Student: The target is an archaeal CRM domain-containing protein, with this sequence: MMKAPLHIIKYAKNRDLLVSLRIGKEGVTDSLIKELDAQLRSKNIIKLKANKQILASSEQRNTVFLDLANSTNSSLIFQRGNVAVYWRPK

The binder is a nanobody, starting from this sequence: QVQLQESGGGLVQAGGSLRLSCAASGSIADAKLMTWYRQAPGKQREWVATMISDGRTRYASSVEGRFTLSRDNAKNTVYLQMNSLKPEDTAVYYCNLLDSFPPYWGQGTQVTVSS

Here is the predicted structure of the unmutated complex.
């Protein structure tokens, strides 16, 4: 797994980075994984948010967010609460 | 609710092999992701390998080439074949199965690799 450069990590925490993908009440689906992968192909940095109360515990959130990174060959470079940021170099 | 039971851990000398099993109490045919993690004492849990629903596999760089995932849907079991084991592979190994909702975890199986 490649470590993100410092400027990428800083951008991942930037408020201007918009959420482009959400986990809704249907949970993690094949189409969600496919869409994350497609967005990562188009953009190197993707911000994802789980809707409130979909993932009840901190352990569940961290596990699901990490599983999504690994399934899309990307790095989970930032996580806070229900928000995750993924990075995949070209 | 699906329950997971890891097995196949044990003590092995460096260079040896083990096959871990993760047996599910229900069907794994619709699982989105099936993942192995490991945790050594005093360290954070570390990703090892993931199988995606379409059959693709991914591995951490520290294990790639040495570890192989497979599954048997008829037995509702995921396997981790671990070859060329190193002392650094010593850990409790956990399987994780992600269906449509929050993931299910097993209790773990201890792997100890002596030098």
């Amino acid at each position: 797994m490649m470590k993100a450069p410092l400027h990428i990590i800083k951008y991942a925490k930037n408020r201007d980075l918009l959420v482009s993908l959400r986990i809704g009440k249907e949970g993690v689906t094949d189409s969600l994984i496919k869409e994350l992968d497609a967005q990562l192909r188009s953009k190197n940095i993707i911000k994802l948010k789980a809707n409130k109360q979909i993932l009840a515990s901190s352990e569940q959130r961290n596990t699901v967010f990490l599983d999504l990174a690994n399934s899309t060959n990307s790095s989970l470079i930032f996580q806070r609460g229900n928000v995750a940021v993924y990075w995949r170099p070209k | 609710q699906v329950q997971l039971q890891e097995s196949g851990g044990g003590l092995v000398q460096a260079g040896g092999s083990l096959r871990l099993s993760c047996a599910a109490s229900g069907s794994i045919a619709d699982a989105k992701l099936m993942t192995w993690y490991r945790q050594a004492p005093g360290k954070q849990r570390e990703w090892v390998a993931t199988m995606i629903s379409d059959g693709r596999t991914r591995y951490a760089s520290s294990v790639e080439g040495r570890f192989t995932l497979s599954r048997d849907n008829a037995k509702n079991t995921v396997y981790l074949q671990m070859n060329s084991l190193k002392p650094e592979d010593t850990a409790v190994y956990y399987c994780n199965l992600l269906d449509s909702f929050p993931p299910y975890w097993g209790q773990g199986t201890q792997v100890t690799v002596s030098s």

Where do they meet?

Tutor: Mainly on the target's helical stretch from Gln60 to Ser71, and around its Val28, Asp30 and Ile33. Numbering runs sequentially along each chain, with no antibody scheme. Every structure and binding effect here is inferred by computation, not measured.

Student: Would the binder swaps S53Y and F101Y together disrupt binding?

Tutor: Yes, binding is predicted to weaken. In CDR2, Ser53 hydrogen-bonds to the target's Asp30, while Phe101 in CDR3 grazes its Lys25. The mutant has no reliable pose, and neither swap can be singled out.

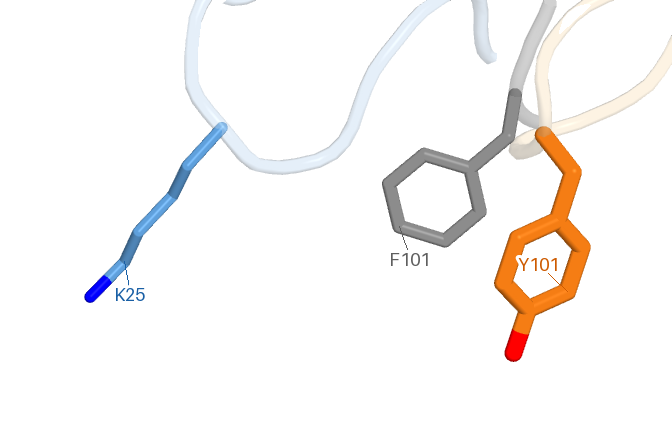
F101Y overlaid on the earlier pose by the target's Lys25, with the old side chain gray, the new one orange and target residues blue. Throughout, dashed lines are the polar contacts of just the one model drawn; the text goes by what most predictions agree on, which may be fewer bonds.

Student: Does K32I weaken or strengthen binding?

Tutor: It weakens predicted binding. Lys32 in CDR1 rests against the target's Thr29 and Asp30, and isoleucine leaves the pose uncertain. A flexible, positive side chain probably suits that acidic spot better.

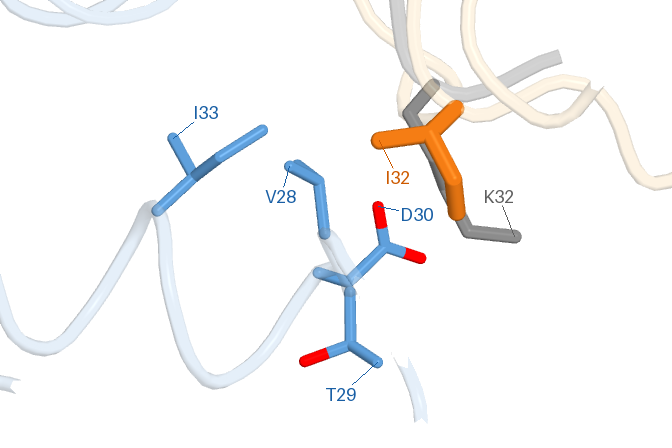
K32I with the target's Val28, Thr29, Asp30 and Ile33.

Student: Is binding preserved in the F101V mutant?

Tutor: Preserved and improved, by prediction. Where phenylalanine only brushes the target's Lys25, valine nestles against its Gly27, Ile54 and Leu55. The binder's Ser100 also gains a hydrogen bond to the target's Glu26 backbone. A compact hydrophobic group seems to fit this patch better than a ring. This mutant becomes the parent sequence.

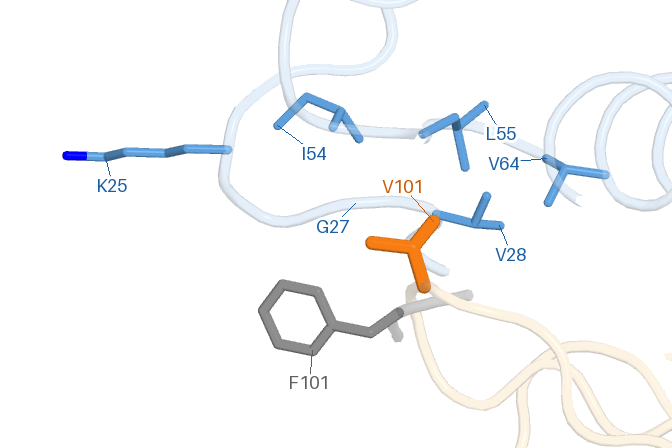
F101V with the target's Lys25, Gly27, Ile54 and Leu55.

Student: Would T50S disrupt binding?

Tutor: Yes, severely in the model. Thr50 in CDR2 hardly reaches the target's Asn70, yet losing its methyl group leaves no dependable pose. That faint contact doesn't explain so large an effect.

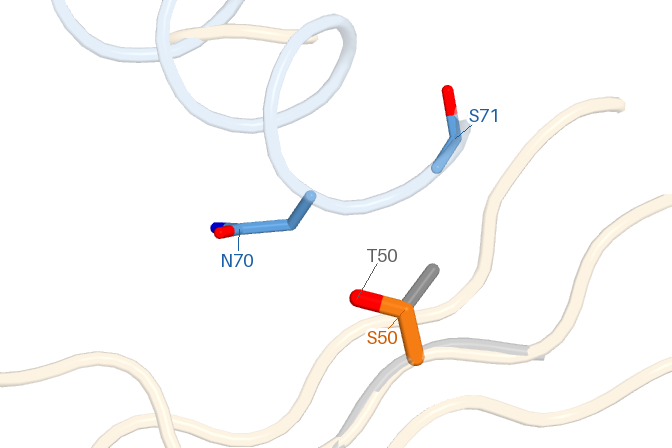
T50S overlaid on the earlier pose by the target's Asn70 and Ser71.

Student: Does L33Y weaken or strengthen binding?

Tutor: It is expected to weaken it greatly. The binder's Leu33, in CDR1, sits against the target's Ile33, Asp67 and Ser71. Tyrosine gives no convincing pose, perhaps because its ring is too large for that space.

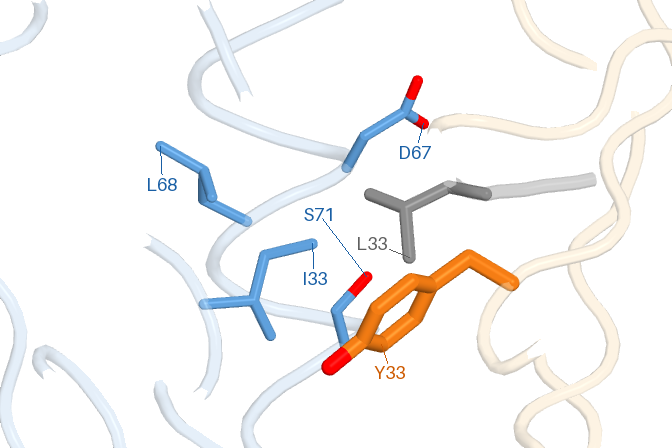
L33Y with the target's Ile33, Asp67, Leu68 and Ser71.

Student: Does binding survive L98R?

Tutor: No, predicted binding falls sharply. Leu98 in CDR3 covers the target's Val28 and Val64, and the arginine mutant has no settled pose. Burying a charge against those valines is probably costly.

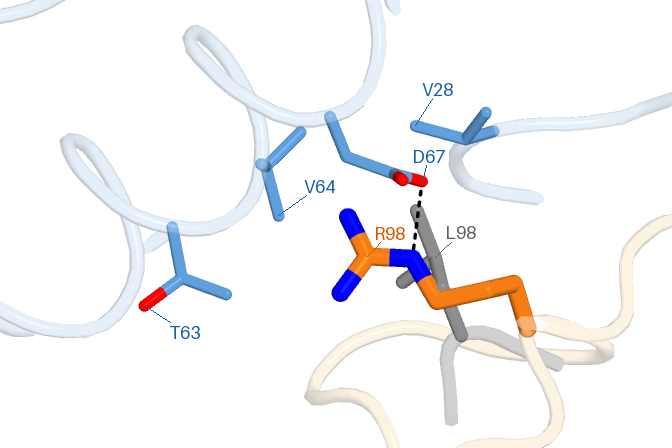
L98R with the target's Val28, Thr63, Val64 and Asp67.

Student: Would T50I disrupt binding?

Tutor: Yes, the model shows a large loss and no trustworthy pose. Isoleucine keeps threonine's branching near the target's Asn70 but is bigger and lacks the hydroxyl. Since serine also fares badly, both size and polarity may matter.

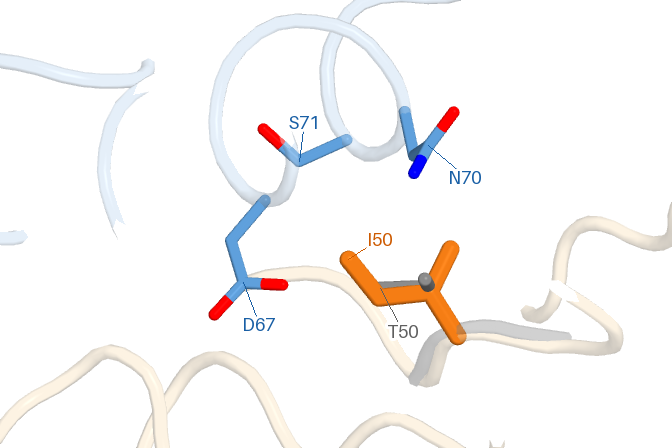
T50I overlaid on the earlier pose by the target's Asp67, Asn70 and Ser71.

Student: Does R58I weaken or strengthen binding?

Tutor: It weakens computed binding greatly. Arg58 in CDR2 hydrogen-bonds to the target's Ser71 backbone and leans on Ser71 and Asn73. Isoleucine's side chain cannot make that bond, which may be why no clear pose emerges.

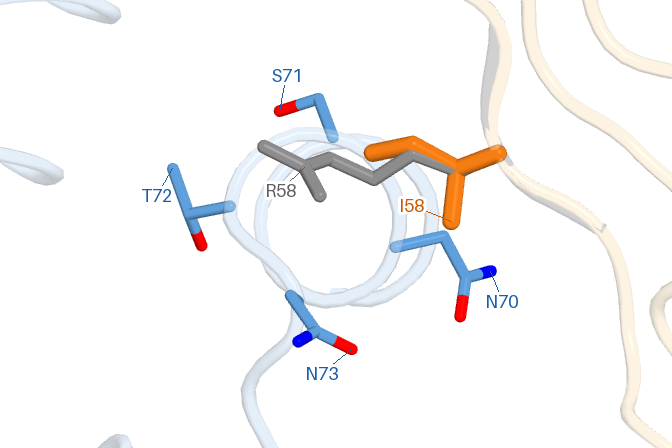
R58I overlaid on the earlier pose by the target's Asn70 to Asn73.

Student: Is binding preserved with N96K and P103S together?

Tutor: Yes, predicted binding is essentially preserved. In CDR3, Asn96 only skims the target's Thr63 and Asp67, whereas lysine hydrogen-bonds to Thr63 and forms a salt bridge with Asp67. But Pro103 lies on the target's Gln60, Thr63 and Val64, and serine merely grazes Val64. The binder's Ser100 and Val101 also change partners. Gains and losses may cancel, and the parent sequence stays.

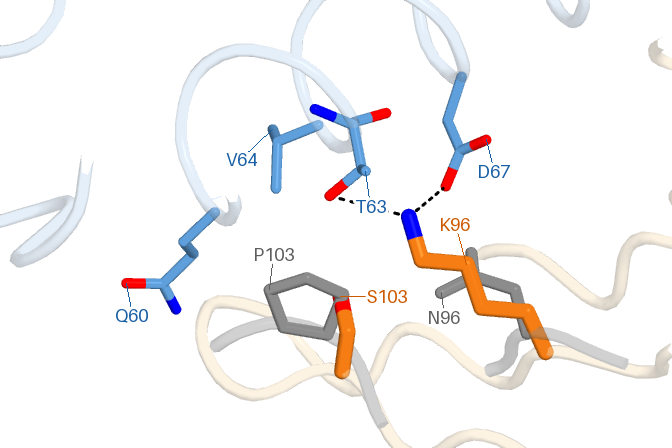
N96K and P103S with the target's Gln60, Thr63, Val64 and Asp67.

Student: Would N96S disrupt binding?

Tutor: Yes, binding is modelled as weaker. Serine loses even asparagine's light touch on the target's Thr63 and Asp67, presumably because it is too short.

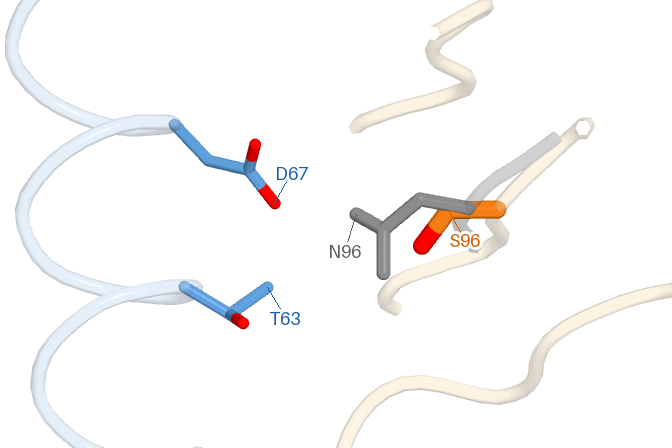
N96S with the target's Thr63 and Asp67.

Student: Do T50Q and D99I together weaken or strengthen binding?

Tutor: They weaken it in the prediction. Gln50 reaches further than threonine, hydrogen-bonding to the target's backbone at Asp67 and Ser71, but the binder's Arg58 stops packing on Ser71. In CDR3, Ile99 brushes the target's Val28 just as aspartate does. Added hydrogen bonds evidently guarantee nothing, though either swap could be responsible.

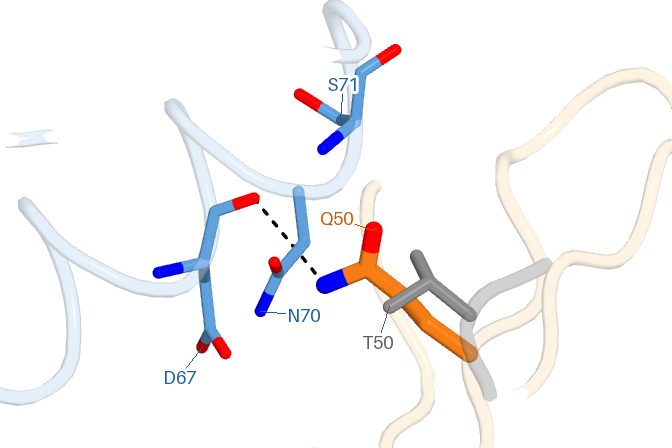
T50Q with the target's Asp67, Asn70 and Ser71.

Student: Is binding preserved with V101T and P103K?

Tutor: No, it is predicted to drop steeply, with no reliable pose. Threonine brings a hydroxyl to the target's Ile54 and Leu55, and lysine puts a charge where proline meets its Gln60, Thr63 and Val64. Either could spoil nonpolar packing.

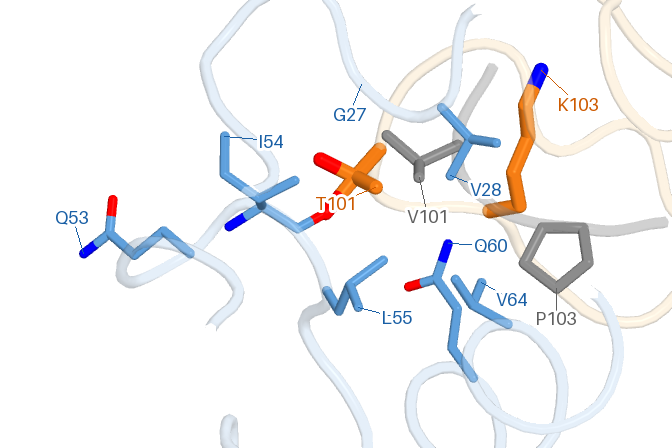
V101T and P103K with the target's Gly27, Ile54, Leu55, Gln60 and Val64.

Student: Would R58N disrupt binding?

Tutor: No, it enhances predicted binding. Asparagine gives up arginine's packing on the target's Ser71 and Asn73, but hydrogen-bonds to the backbone of Asn70 as well as Ser71. A short amide seems well suited to the exposed backbone where this helix ends. The mutant is the new parent sequence.

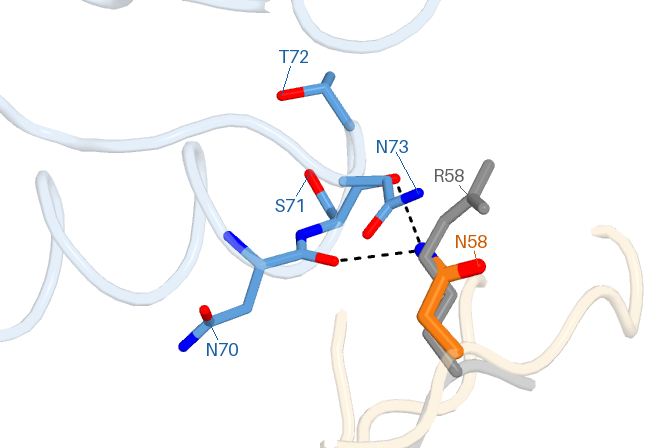
R58N with the target's Asn70 to Asn73.

Student: Do L33I and P102N together weaken or strengthen binding?

Tutor: They strengthen it greatly in the model. The binder's Ile33 keeps leucine's contacts and adds the target's Leu68, while Asn102 in CDR3 mostly lets go of the target's Gln60, on which proline rests. Elsewhere, the binder's Val101 backbone bonds to Gln60, and its Trp47 and Asn58 pick up the target's Met1 and Asn73, respectively. The binder's Lys32, Ser100 and Pro103 lose some contact. Better hydrophobic fit or a freer loop could explain the gain, so the credit stays with the pair. Both enter the parent sequence.

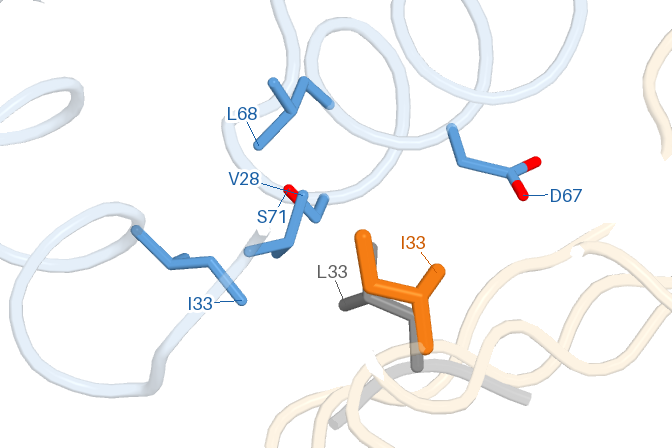
L33I with the target's Val28, Ile33, Asp67, Leu68 and Ser71.

Student: Is binding preserved in the L98A mutant?

Tutor: No, computed binding is much reduced. Alanine abandons the target's Val28 and Val64 and just grazes its Asp67, while the binder's Ile33, Thr50 and Asn58 lose packing too. Together with the arginine result, this suggests the position needs hydrophobic bulk.

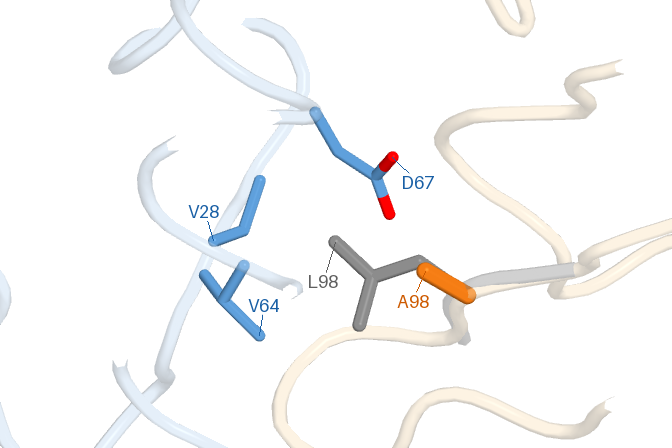
L98A with the target's Val28, Val64 and Asp67.

Student: Would N58T disrupt binding?

Tutor: Yes, heavily, by prediction. Threonine loses asparagine's bonds to the target's Asn70 and Ser71 backbone and finds no lasting contact. The pose shifts, and the binder's Pro103 leaves the target's Gln60. Polarity alone seems insufficient without the right reach and shape.

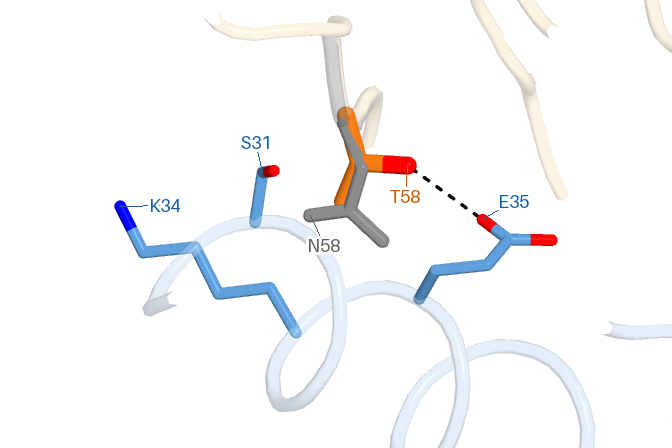
N58T, with the old binder overlaid on the new pose, by the target's Ser31, Lys34 and Glu35.

Student: Do T50R and S53Y together weaken or strengthen binding?

Tutor: They are expected to weaken it greatly. Thr50 by now packs against the target's Asn70 and Ser71. Arginine adds hydrogen bonds to their backbone, but the binder's Asn58 loses its own, suggesting competition. Tyr53 trades serine's bond to the target's Asp30 for packing on Asp30 and the target's Ile33, and the binder's Lys32 gains a salt bridge to Asp30. The two swaps' effects can't be separated.

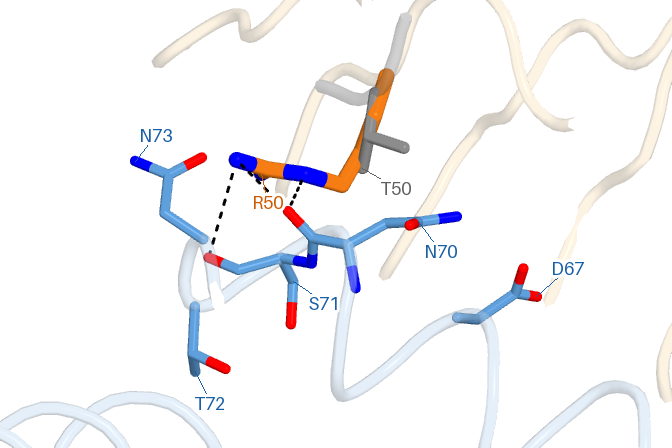
T50R with the target's Asp67 and Asn70 to Asn73.

Student: Is binding preserved with N96D?

Tutor: No, predicted binding is far weaker, with no convincing pose. Asn96 lies near the target's Thr63 and Asp67, so aspartate probably meets charge repulsion. That fits lysine's salt bridge from the same position.

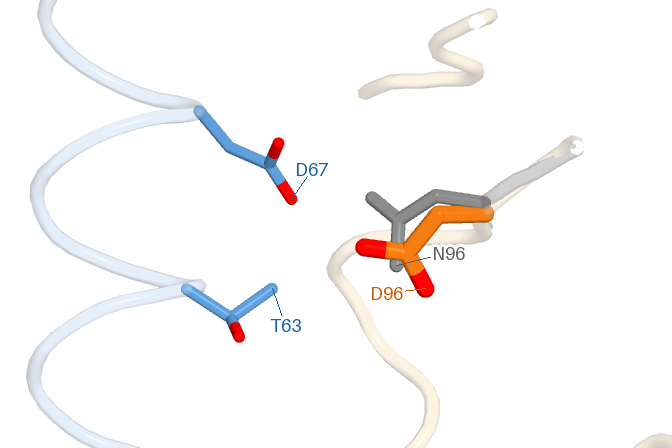
N96D overlaid on the earlier pose by the target's Thr63 and Asp67.

Student: Which design comes out best overall?

Tutor: The one carrying F101V, R58N, L33I and P102N. It is predicted to bind far better than the start, with a confidently modelled interface.

Its sequence is: QVQLQESGGGLVQAGGSLRLSCAASGSIADAKIMTWYRQAPGKQREWVATMISDGRTNYASSVEGRFTLSRDNAKNTVYLQMNSLKPEDTAVYYCNLLDSVNPYWGQGTQVTVSS

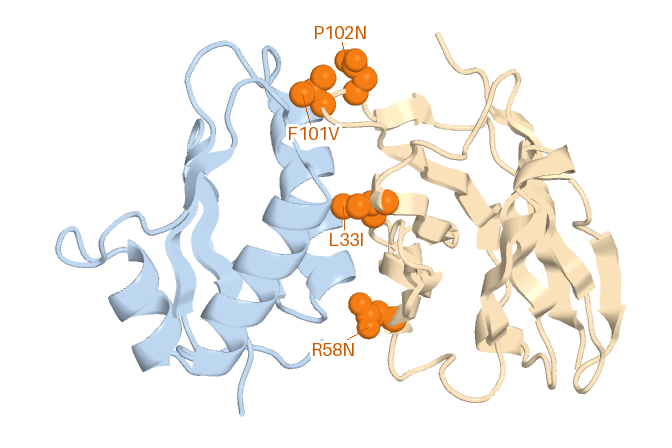
The final complex, with the target pale blue, the binder pale orange and side chains that differ from the start as orange spheres.

Student: So what does this target want from a binder?

Tutor: The predictions favor well-fitted aliphatic side chains: Leu98 over the target's Val28 and Val64, Val101 against its Leu55, and the binder's Ile33 by its Ile33 and Leu68, though that swap is only seen alongside Asn102.

Around these, they favor compact polar residues: Asn58 bonding to the target's Asn70 and Ser71 backbone, Thr50 beside it, and Ser53 bonding to the target's Asp30. The binder's Lys32 and Pro103 stay. Its framework contributes too, though it goes unvaried, with Tyr37 bonding to the target's Asp67 and Asn70, Trp47 on Met1 and Asn70, and Trp105 on Thr63.

On the binder, the predictions argue against rings at 33 or 101, arginine or alanine at 98, isoleucine at 32, isoleucine or threonine at 58, serine or aspartate at 96, and replacing Thr50. New hydrogen bonds deserve caution when they cost a neighbor its grip.